Side-chain variation in an antibody Fv directed at a bacterial PC4 domain protein

The target was a bacterial transcriptional coactivator p15 (PC4) C-terminal domain-containing protein.

Target sequence: MKQVAQLDVTDNKRLVLSIGEFRGAERVDLRQYVKVKDTDEYIPTPKGINFSAEWIDDFVKMVEKLKEN

Starting Fv, with heavy (H:) and light (L:) chains each numbered sequentially: VH: EVQLVQSGAEVKKPGSSVKVSCKASGYTFTDHAISWVRQAPGQGLEWMGVIIPKVDETNYAQKFQGRVTITADESTSTAYMELSSLRSEDTAVYYCAREKSNYYPEILYWGQGTLVTVSS VL: NFMLTQPHSVSESPGKTVTISCTRSSGSISDDYVQWYQQRPGSAPTTVIYEDSKRFSGVPDRFSGSIDSSSNSASLTISGLKTEDEADYYCQSADMNNWDAVFGGGTKLTVL

Here is the predicted structure of the unmutated complex.
């Protein structure tokens, strides 16, 4: 998975957007990462979603609806 | 060499809670997530939740959300599953299971199971 | 979540070959790795196959796993059946959307 973007939510939590291949299919992952105590290392947590890259345009449209509120 | 040794069988009354322990050995405890899976008599396997001990993060199946608490104690290499507000339908064998990593939910090693019987 | 459907039971004679199917209800079988577990009566499950086709340590090579995108299914194949293979078999797939494990309903293998 290649990191595309991140949001630093707190000093020890990030929201990370990634894209990569799984068995020849391109996948998107949006996931909370948490800092390992006493390190600069971040690892993924169970809090996130993973979906086919074919849905990227639909995902963008869904997110843009937040600007309408 | 990887071993997951669980606490003994328990008999509980409806409305009470149970806490099952799972002592891990033969590997670095914080390098692997621990799942909890149950099996009612004559039934299949049902996933309950997972803990990532390295960062103390959990995830629970929706069915058990609000009733299950999974914890881990790194100093003793032990994971715990507590299920509250017990009902007769919670009678099952409860397994802890070690995943291949912290990063992807694949169960590879199983504890011996703990029978929890909920009866009046 | 998706569901994984297995036949309730299968049977076959010693020395023969059996295949146990595991069909995914929505999304692609290729979206997540598939594991297979064996459970003998009164015992905990043990891992037979992980990541679709990799045999777990100590598992004989007569056990094999595969996936088939056209039928949206995984298969566990056991050749040279032995009476000791009589057990329940479960498939399991990850669900990365919820970070959980989805189990098939299980298949009872009888060796006659």
């Amino acid at each position: 998975m290649k990191q595309v973007a991140q949001l630093d939510v707190t000093d020890n939590k990030r929201l990370v957007l990634s894209i990569g291949e799984f068995r020849g299919a391109e996948r998107v992952d949006l996931r909370q990462y948490v800092k390992v105590k006493d390190t600069d290392e971040y690892i993924p947590t169970p809090k996130g979603i993973n979906f086919s890259a074919e849905w990227i345009d639909d995902f963008v449209k869904m997110v843009e609806k937040l600007k309408e509120n | 060499e990887v071993q997951l040794v669980q606490s003994g069988a328990e008999v509980k009354k409806p409305g009470s809670s149970v806490k099952v322990s799972c002592k891990a050995s033969g590997y670095t405890f914080t390098d692997h997530a621990i799942s909890w899976v149950r099996q009612a008599p004559g039934q299949g396997l049902e996933w309950m939740g997972v803990i990532i001990p390295k960062v103390d993060e959990t995830n629970y199946a929706q069915k058990f959300q609000g009733r299950v608490t999974i914890t881990a104690d790194e100093s003793t290499s032990t994971a715990y599953m507590e299920l509250s507000s017990l009902r007769s339908e919670d009678t099952a064998v409860y397994y802890c299971a070690r995943e291949k990593s912290n990063y992807y939910p694949e169960i590879l090693y199983w504890g011996q199971g703990t029978l929890v019987t909920v009866s009046s | 979540n998706f569901m994984l459907t297995q036949p309730h039971s299968v049977s076959e004679s010693p020395g023969k070959t059996v295949t146990i199917s595991c069909t995914r209800s929505s999304g692609s079988i290729s979206d997540d790795y598939v594991q297979w577990y064996q459970q003998r009566p009164g015992s905990a499950p043990t891992t037979v196959i992980y990541e679709d086709s990799k045999r777990f340590s100590g598992v004989p090579d007569r056990f094999s796993g595969s996936i088939d995108s056209s039928s949206n299914s995984a298969s566990l194949t056991i050749s040279g059946l032995k009476t000791e293979d009589e057990a329940d078999y479960y498939c399991q797939s990850a669900d990365m959307n919820n970070w959980d494990a989805v189990f098939g309903g299980g298949t009872k293998l009888t060796v006659l």

All structures and changes in binding were computational predictions, and none was confirmed by measurement.

Trial 1. The starting design served as the reference for H:V55L/L:D31E. H:Val55 in CDR-H2 rested against target Val34, Val36 and Ile43, and L:Asp31 in CDR-L1 formed a salt bridge with target Arg27. The pair was expected to reduce affinity greatly and was not kept. No reliable binding pose emerged. Both mutations preserved chemical character while lengthening the side chain, suggesting that at least one site was sensitive to shape.

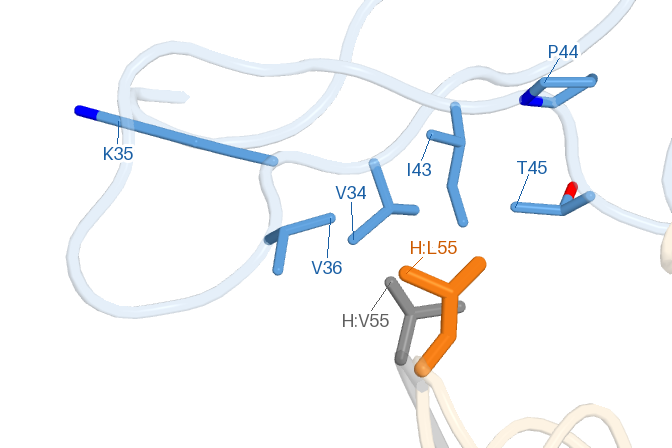
H:V55L, with the old side chain in gray, the new one in orange and target residues, including Val34, Val36 and Ile43, in blue. Throughout, dashed lines are the polar contacts of just the one model drawn; the description keeps to bonds found in a majority of the models.

Trial 2. L:N97H replaced a CDR-L3 asparagine that hydrogen-bonded to the backbone of target Asn50. Affinity was expected to remain about the same, and the reference stood. The histidine only grazed target Gly48 and Asn50, so the original hydrogen bond apparently contributed little in this setting.

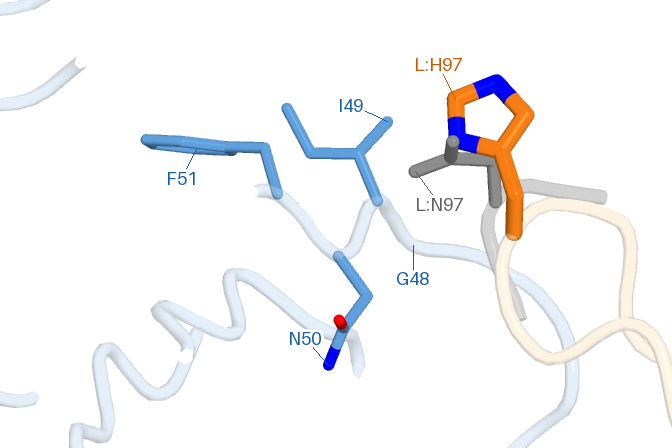
L:N97H beside target Gly48, Ile49, Asn50 and Phe51.

Trial 3. In L:D52Q/L:M96L, the first mutation removed a CDR-L2 aspartate paired with target Arg23. The second replaced a methionine that lay against target Asn50 and made a backbone hydrogen bond to target Arg31. Together they were expected to reduce affinity and were set aside. The complex could not be modelled with confidence. Loss of the salt bridge to a neutral glutamine was a plausible cause, although the branched leucine may also have contributed.

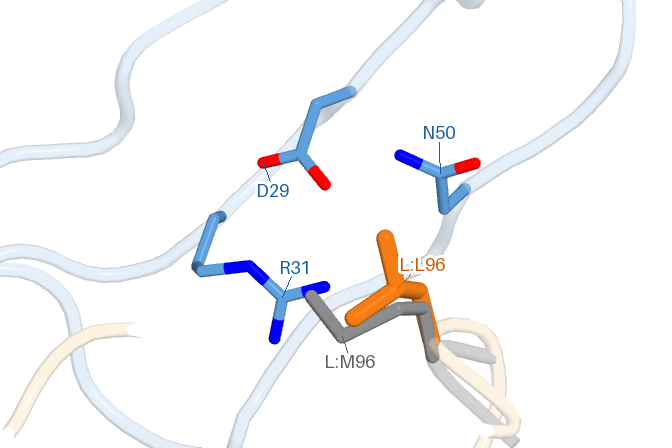
L:M96L with target Asp29, Arg31 and Asn50.

Trial 4. H:V55I/L:S30M altered the valine touching target Val34, Val36 and Ile43, along with a CDR-L1 serine whose backbone bonded to target Arg23. This variant was expected to enhance affinity and became the reference. H:Ile55 retained the same partners, while L:Met30 kept the backbone bond and added packing against Arg23. Nearby, H:Glu57 lost its packing against target Val34. Fuller coverage of the hydrophobic patch, or methionine lying along the arginine, could have explained the gain, but the two were not separated.

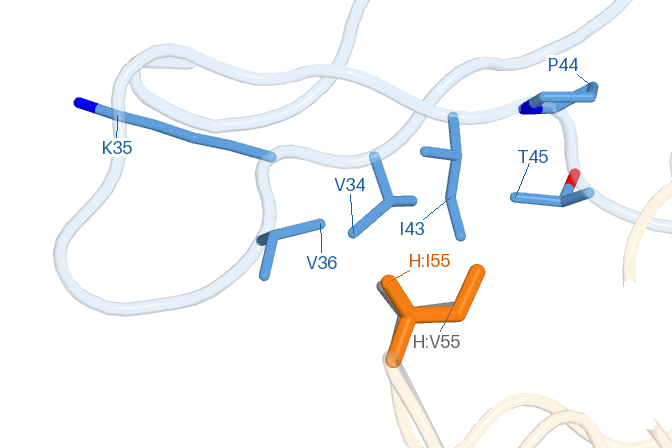
H:V55I with target Val34, Val36 and Ile43.

Trial 5. H:I52Y/H:I55L/L:M30E changed the residues contacting, respectively, target Pro46, the hydrophobic patch around Val34, and Arg23. A large reduction in affinity was expected, so the reference was retained. Without a dependable pose, the cause could only be inferred. Tyrosine may have been too bulky beside Pro46, leucine may have fitted the patch poorly, or glutamate may have sacrificed the methionine's nonpolar contact.

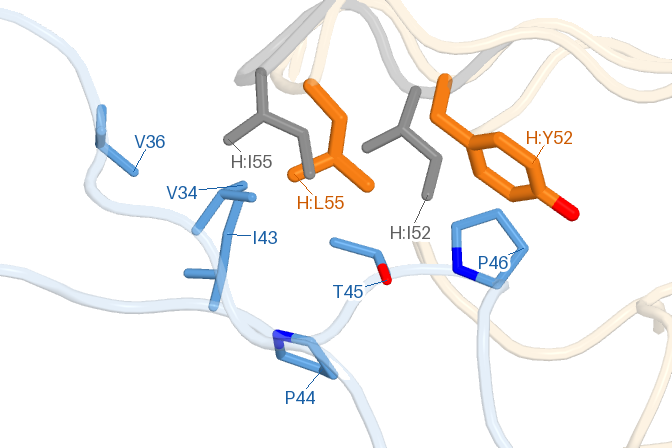
H:I52Y/H:I55L with target Val34, Val36, Ile43 and Pro46.

Trial 6. H:I55L/L:Y33P/L:W99R combined a mutation at the hydrophobic patch with the removal of two aromatic residues. L:Tyr33 had contacted target Phe22 and Arg23, and L:Trp99 had covered target Arg31, Thr45 and Pro46. The set was expected to reduce affinity sharply and was discarded. No pose could be assigned with confidence. Proline may have distorted CDR-L1, and arginine may have been repelled by target Arg31. H:Leu55 had now appeared in three strongly disfavored variants, hinting at a preference for β-branching, though it was never tested alone.

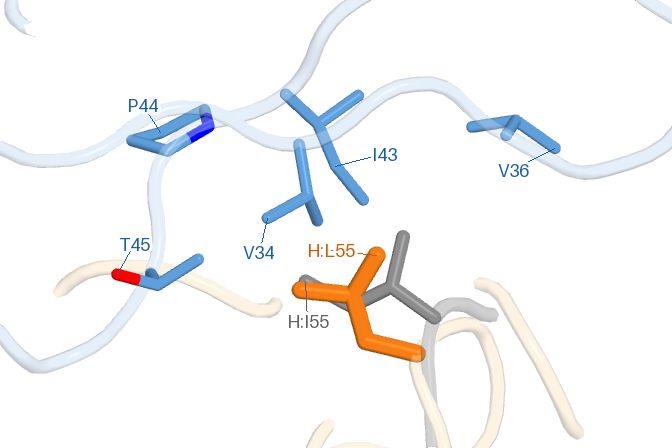
H:I55L near target Val34, Val36 and Ile43.

Trial 7. Before H:N59L/L:M30V/L:N97W, H:Asn59 touched target Pro46, L:Met30 engaged target Arg23, and L:Asn97 bonded to the backbone of target Asn50. These mutations were expected to reduce affinity and were not adopted. Each new side chain made only marginal contact. The backbone bonds from L:Ile29 to target Arg23 and from L:Met96 to target Arg31 also disappeared, as did the packing of L:Trp99 against Arg31. Such dispersed losses suggested that the light-chain loops had shifted.

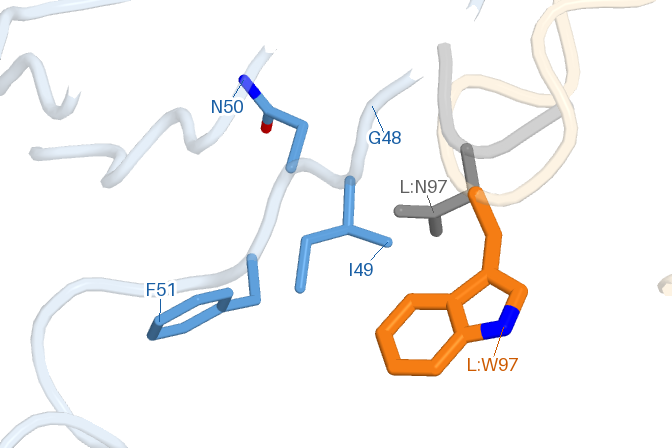
L:N97W alongside target Gly48, Ile49 and Asn50.

Trial 8. L:D32S/L:M96P/L:N98T involved two residues with backbone hydrogen bonds, L:Asp32 to target Arg23 and L:Met96 to target Arg31. The methionine also touched target Asn50, whereas L:Asn98 had no persistent partner. The combination was expected to enhance affinity greatly and became the reference. L:Ser32 and L:Pro96 preserved the earlier contacts, and L:Thr98 brushed target Pro46 and Gly48. The unchanged L:Asn97 gained a backbone bond to Arg31 and packing against target Ile49. Proline may have held CDR-L3 in a favorable conformation, but no single mutation could be credited.

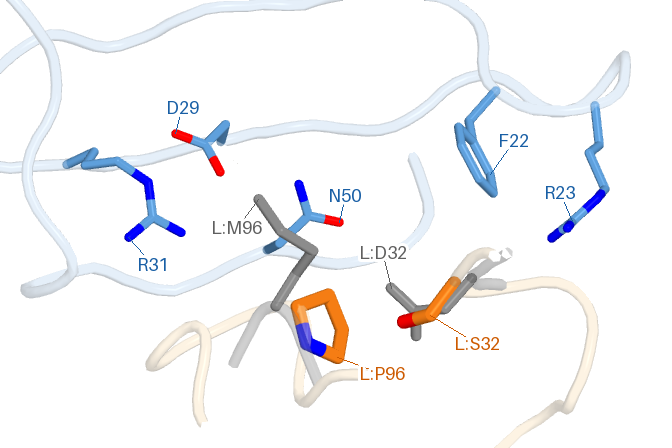
L:D32S/L:M96P with target Phe22, Arg23, Arg31 and Asn50.

Trial 9. H:I55V/H:E57R/L:S32R shortened the residue on the hydrophobic patch, replaced a glutamate resting on target Thr45, and exchanged the serine bonded to target Arg23. Reduced affinity was expected, leaving the reference in place. H:Val55 still met the patch and L:Arg32 kept the backbone bond, but H:Arg57 lay close to target Lys13. Repulsion between these positive charges was a likely contributor, perhaps together with the smaller surface of valine.

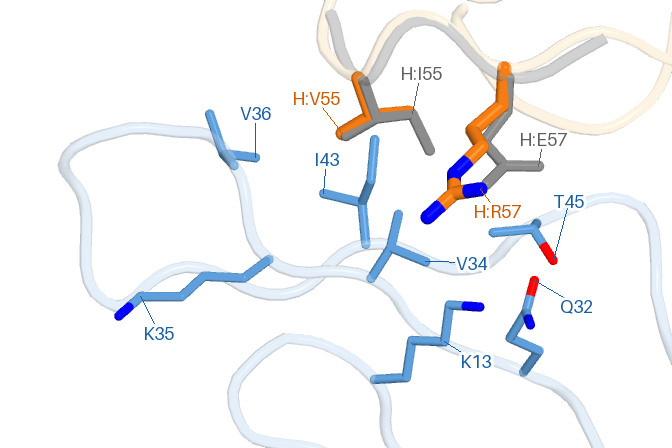
H:I55V/H:E57R with target Lys13, Val34, Val36, Ile43 and Thr45.

Trial 10. The single mutation H:Y104E replaced a CDR-H3 tyrosine that had no stable contact with the target. It was expected to enhance affinity and was carried into the reference. The glutamate made no stable contact either, so direct interactions did not explain the result. Longer-range attraction to the basic binding site was one possibility.

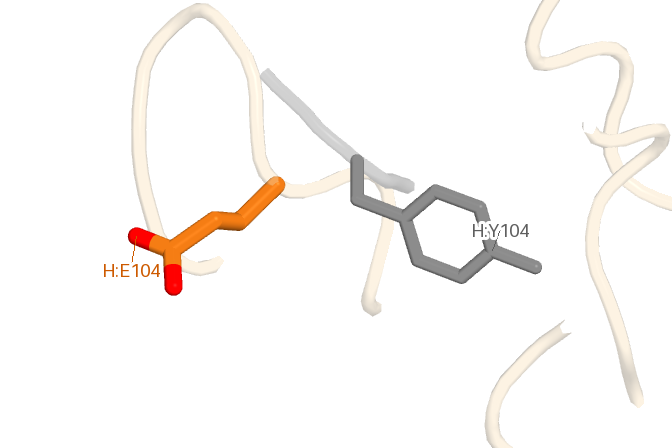
H:Y104E, with no target residue near enough to be drawn.

Trial 11. In the reference for H:E57P/L:D52K/L:P96A, H:Glu57 lightly touched target Gln32, Val34, Thr45 and Lys47. L:Asp52 formed the salt bridge to target Arg23, and L:Pro96 contacted target Arg31 and Asn50. The mutations were expected to reduce affinity substantially and were rejected. L:Ala96 preserved the proline's contacts, but neither H:Pro57 nor L:Lys52 engaged the target steadily, and H:Asn59 lost its packing against target Pro46. As in trial 3, removing the acidic partner of Arg23 probably mattered, although altered flexibility in either loop could not be excluded.

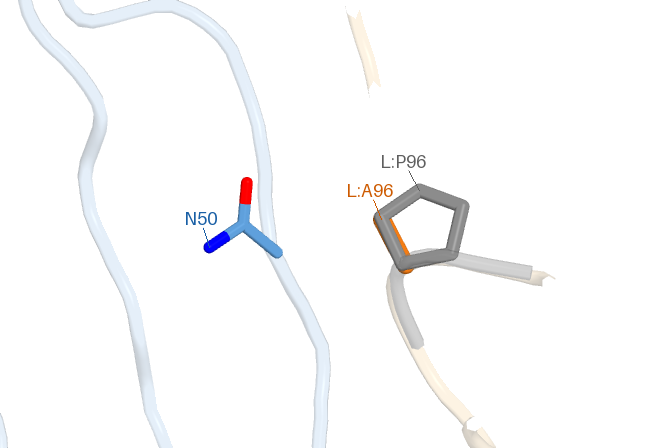
L:P96A next to target Asn50.

Trial 12. L:T98D placed an acid where threonine had made glancing contact with target Pro46. No appreciable change in affinity was expected, and threonine was kept. The aspartate only skimmed target Pro46 and Gly48, consistent with a peripheral position that accepted either small polar residue.

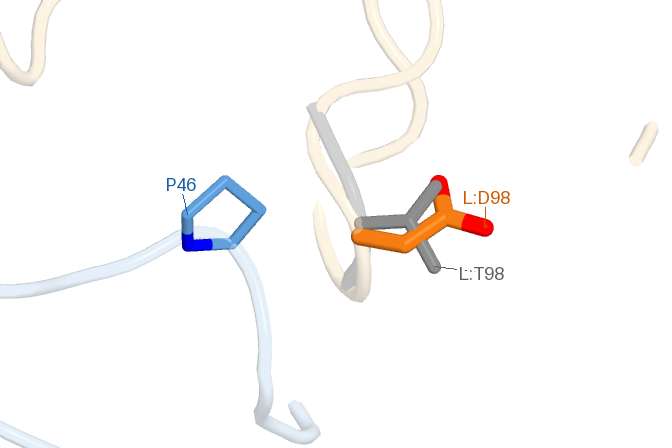
L:T98D next to target Pro46.

Trial 13. H:N102L/L:N97T/L:W99Y affected both CDR3 loops. H:Asn102 had rested on target Ile43, L:Asn97 had engaged target Arg31, Ile49 and Asn50, and L:Trp99 had spanned target Arg31, Pro44, Thr45 and Pro46. Affinity was expected to be greatly reduced, and the variant was dropped. L:Thr97 reproduced the asparagine's contacts, whereas H:Leu102 scarcely reached Ile43. L:Tyr99 gained a hydrogen bond to Arg31 but no longer covered Pro44. The smaller ring may have been costly, although these modest contact changes did not fully explain so large an effect.

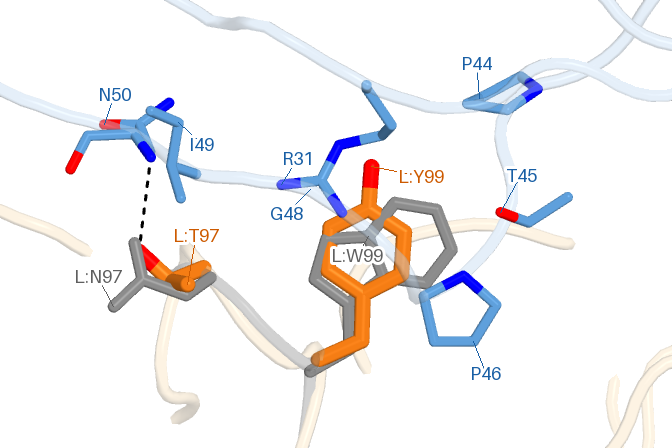
L:N97T/L:W99Y with target Arg31, Pro44, Thr45, Pro46, Ile49 and Asn50.

Trial 14. H:E57R/L:N97T exchanged the glutamate loosely adjoining target Thr45 and Lys47 and the asparagine contacting target Arg31, Ile49 and Asn50. The pair was expected to reduce affinity severely, so the reference remained. Threonine again preserved the contacts, and arginine again approached target Lys13. Charge repulsion fitted both this result and trial 9. However, both variants carrying L:Thr97 had fared very poorly, so threonine may have had a cost that its contacts did not reveal.

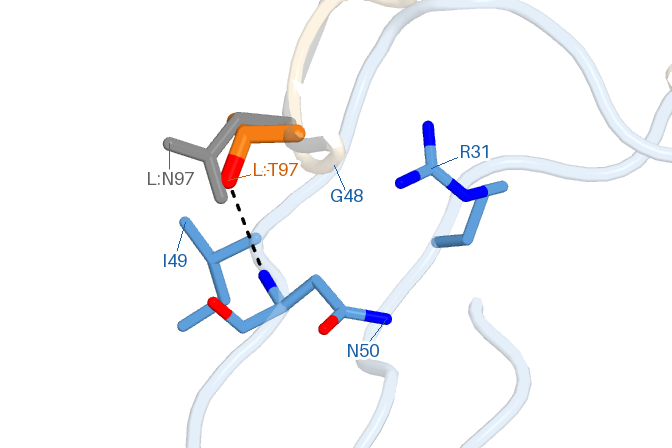
L:N97T among target Arg31, Gly48, Ile49 and Asn50.

Trial 15. H:E57F/L:W99Q put an aromatic ring in place of the same loosely engaged glutamate and removed the one covering target Arg31 and Pro44 to Pro46. The exchange was expected to reduce affinity and was not retained. H:Phe57 lay against target Thr45, Pro46 and Lys47, and H:Lys54 gained a salt bridge to target Glu41. L:Gln99, however, kept only Pro46, while H:Asn59 and L:Pro96 lost their packing against target Pro46 and Asn50, respectively. The new contacts apparently could not compensate for the broad surface of tryptophan.

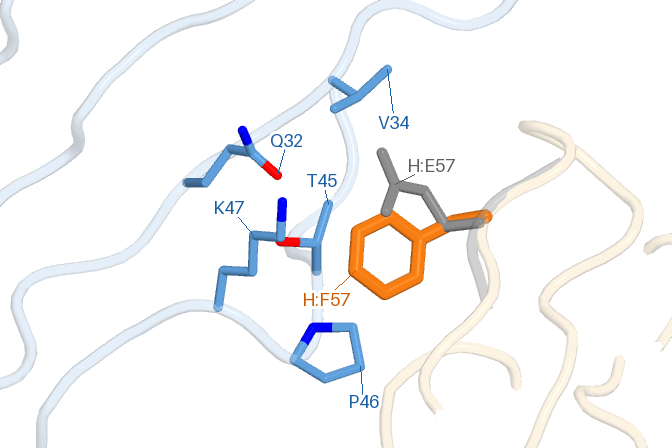
H:E57F with target Thr45, Pro46 and Lys47.

Trial 16. H:N59L, previously part of trial 7, was applied alone to the asparagine resting on target Pro46. It was expected to reduce affinity, and asparagine stayed. Leucine still lay against Pro46, so the contacts offered no explanation. A polar amide may simply have suited the surroundings better than a hydrocarbon of similar size.

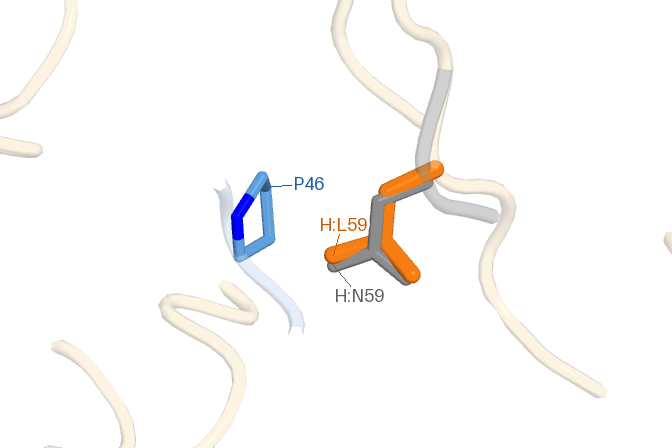
H:N59L beside target Pro46.

Trial 17. H:Y103V replaced the CDR-H3 tyrosine that leaned on target Pro44. Affinity was expected to be essentially unchanged, and the mutation was not carried forward. Valine maintained the contact, implying that a small nonpolar surface sufficed there.

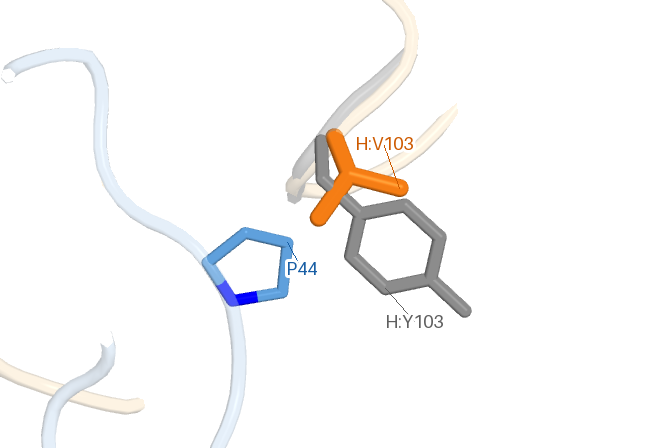
H:Y103V beside target Pro44.

The best design overall was the reference established in trial 10, carrying H:V55I/H:Y104E/L:S30M/L:D32S/L:M96P/L:N98T. Together these mutations were expected to enhance affinity greatly over the starting Fv, and the interface was modelled with confidence.

Final sequence: VH: EVQLVQSGAEVKKPGSSVKVSCKASGYTFTDHAISWVRQAPGQGLEWMGVIIPKIDETNYAQKFQGRVTITADESTSTAYMELSSLRSEDTAVYYCAREKSNYEPEILYWGQGTLVTVSS VL: NFMLTQPHSVSESPGKTVTISCTRSSGSIMDSYVQWYQQRPGSAPTTVIYEDSKRFSGVPDRFSGSIDSSSNSASLTISGLKTEDEADYYCQSADPNTWDAVFGGGTKLTVL

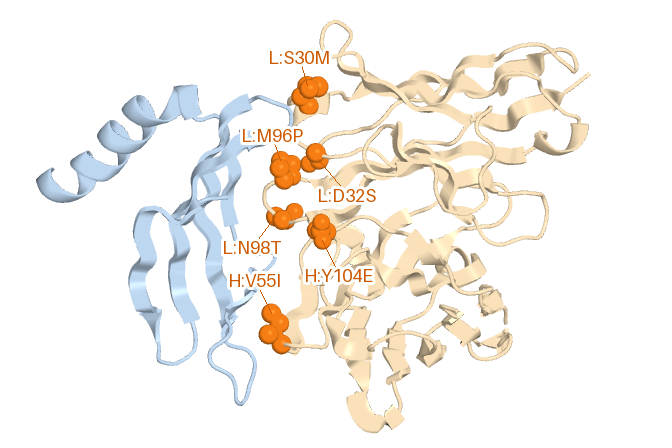
The whole final complex, with the target in pale blue, the binder in pale orange and side chains differing from the start as orange spheres.

The predictions favored a light chain that engaged the target's arginines. The acids L:Asp31 and L:Asp52 paired with target Arg27 and Arg23, respectively. Backbone bonds from L:Ile29, L:Met30 and L:Ser32 also held Arg23, with the methionine adding nonpolar contact and the ring of L:Tyr33 meeting target Phe22. In CDR-L3, the preferred arrangement set L:Pro96 and L:Asn97 against target Arg31 and Asn50, and the large ring of L:Trp99 across target Arg31 and Pro44 to Pro46.

In the heavy chain, the predictions favored a β-branched hydrophobic residue, H:Ile55, on target Val34, Val36 and Ile43, flanked by H:Lys54 and H:Asn102. H:Ile52 and the polar H:Asn59 covered target Pro46, and H:Glu104 was preferred to tyrosine despite lacking a steady partner. H:Tyr103 tolerated valine, and L:Thr98 tolerated aspartate. The one mutation disfavored in isolation was H:N59L. Evidence from combined mutations also argued against H:Leu55, a positive H:Arg57 near target Lys13, L:Thr97, loss of the charge on L:Asp52, and smaller replacements for L:Trp99.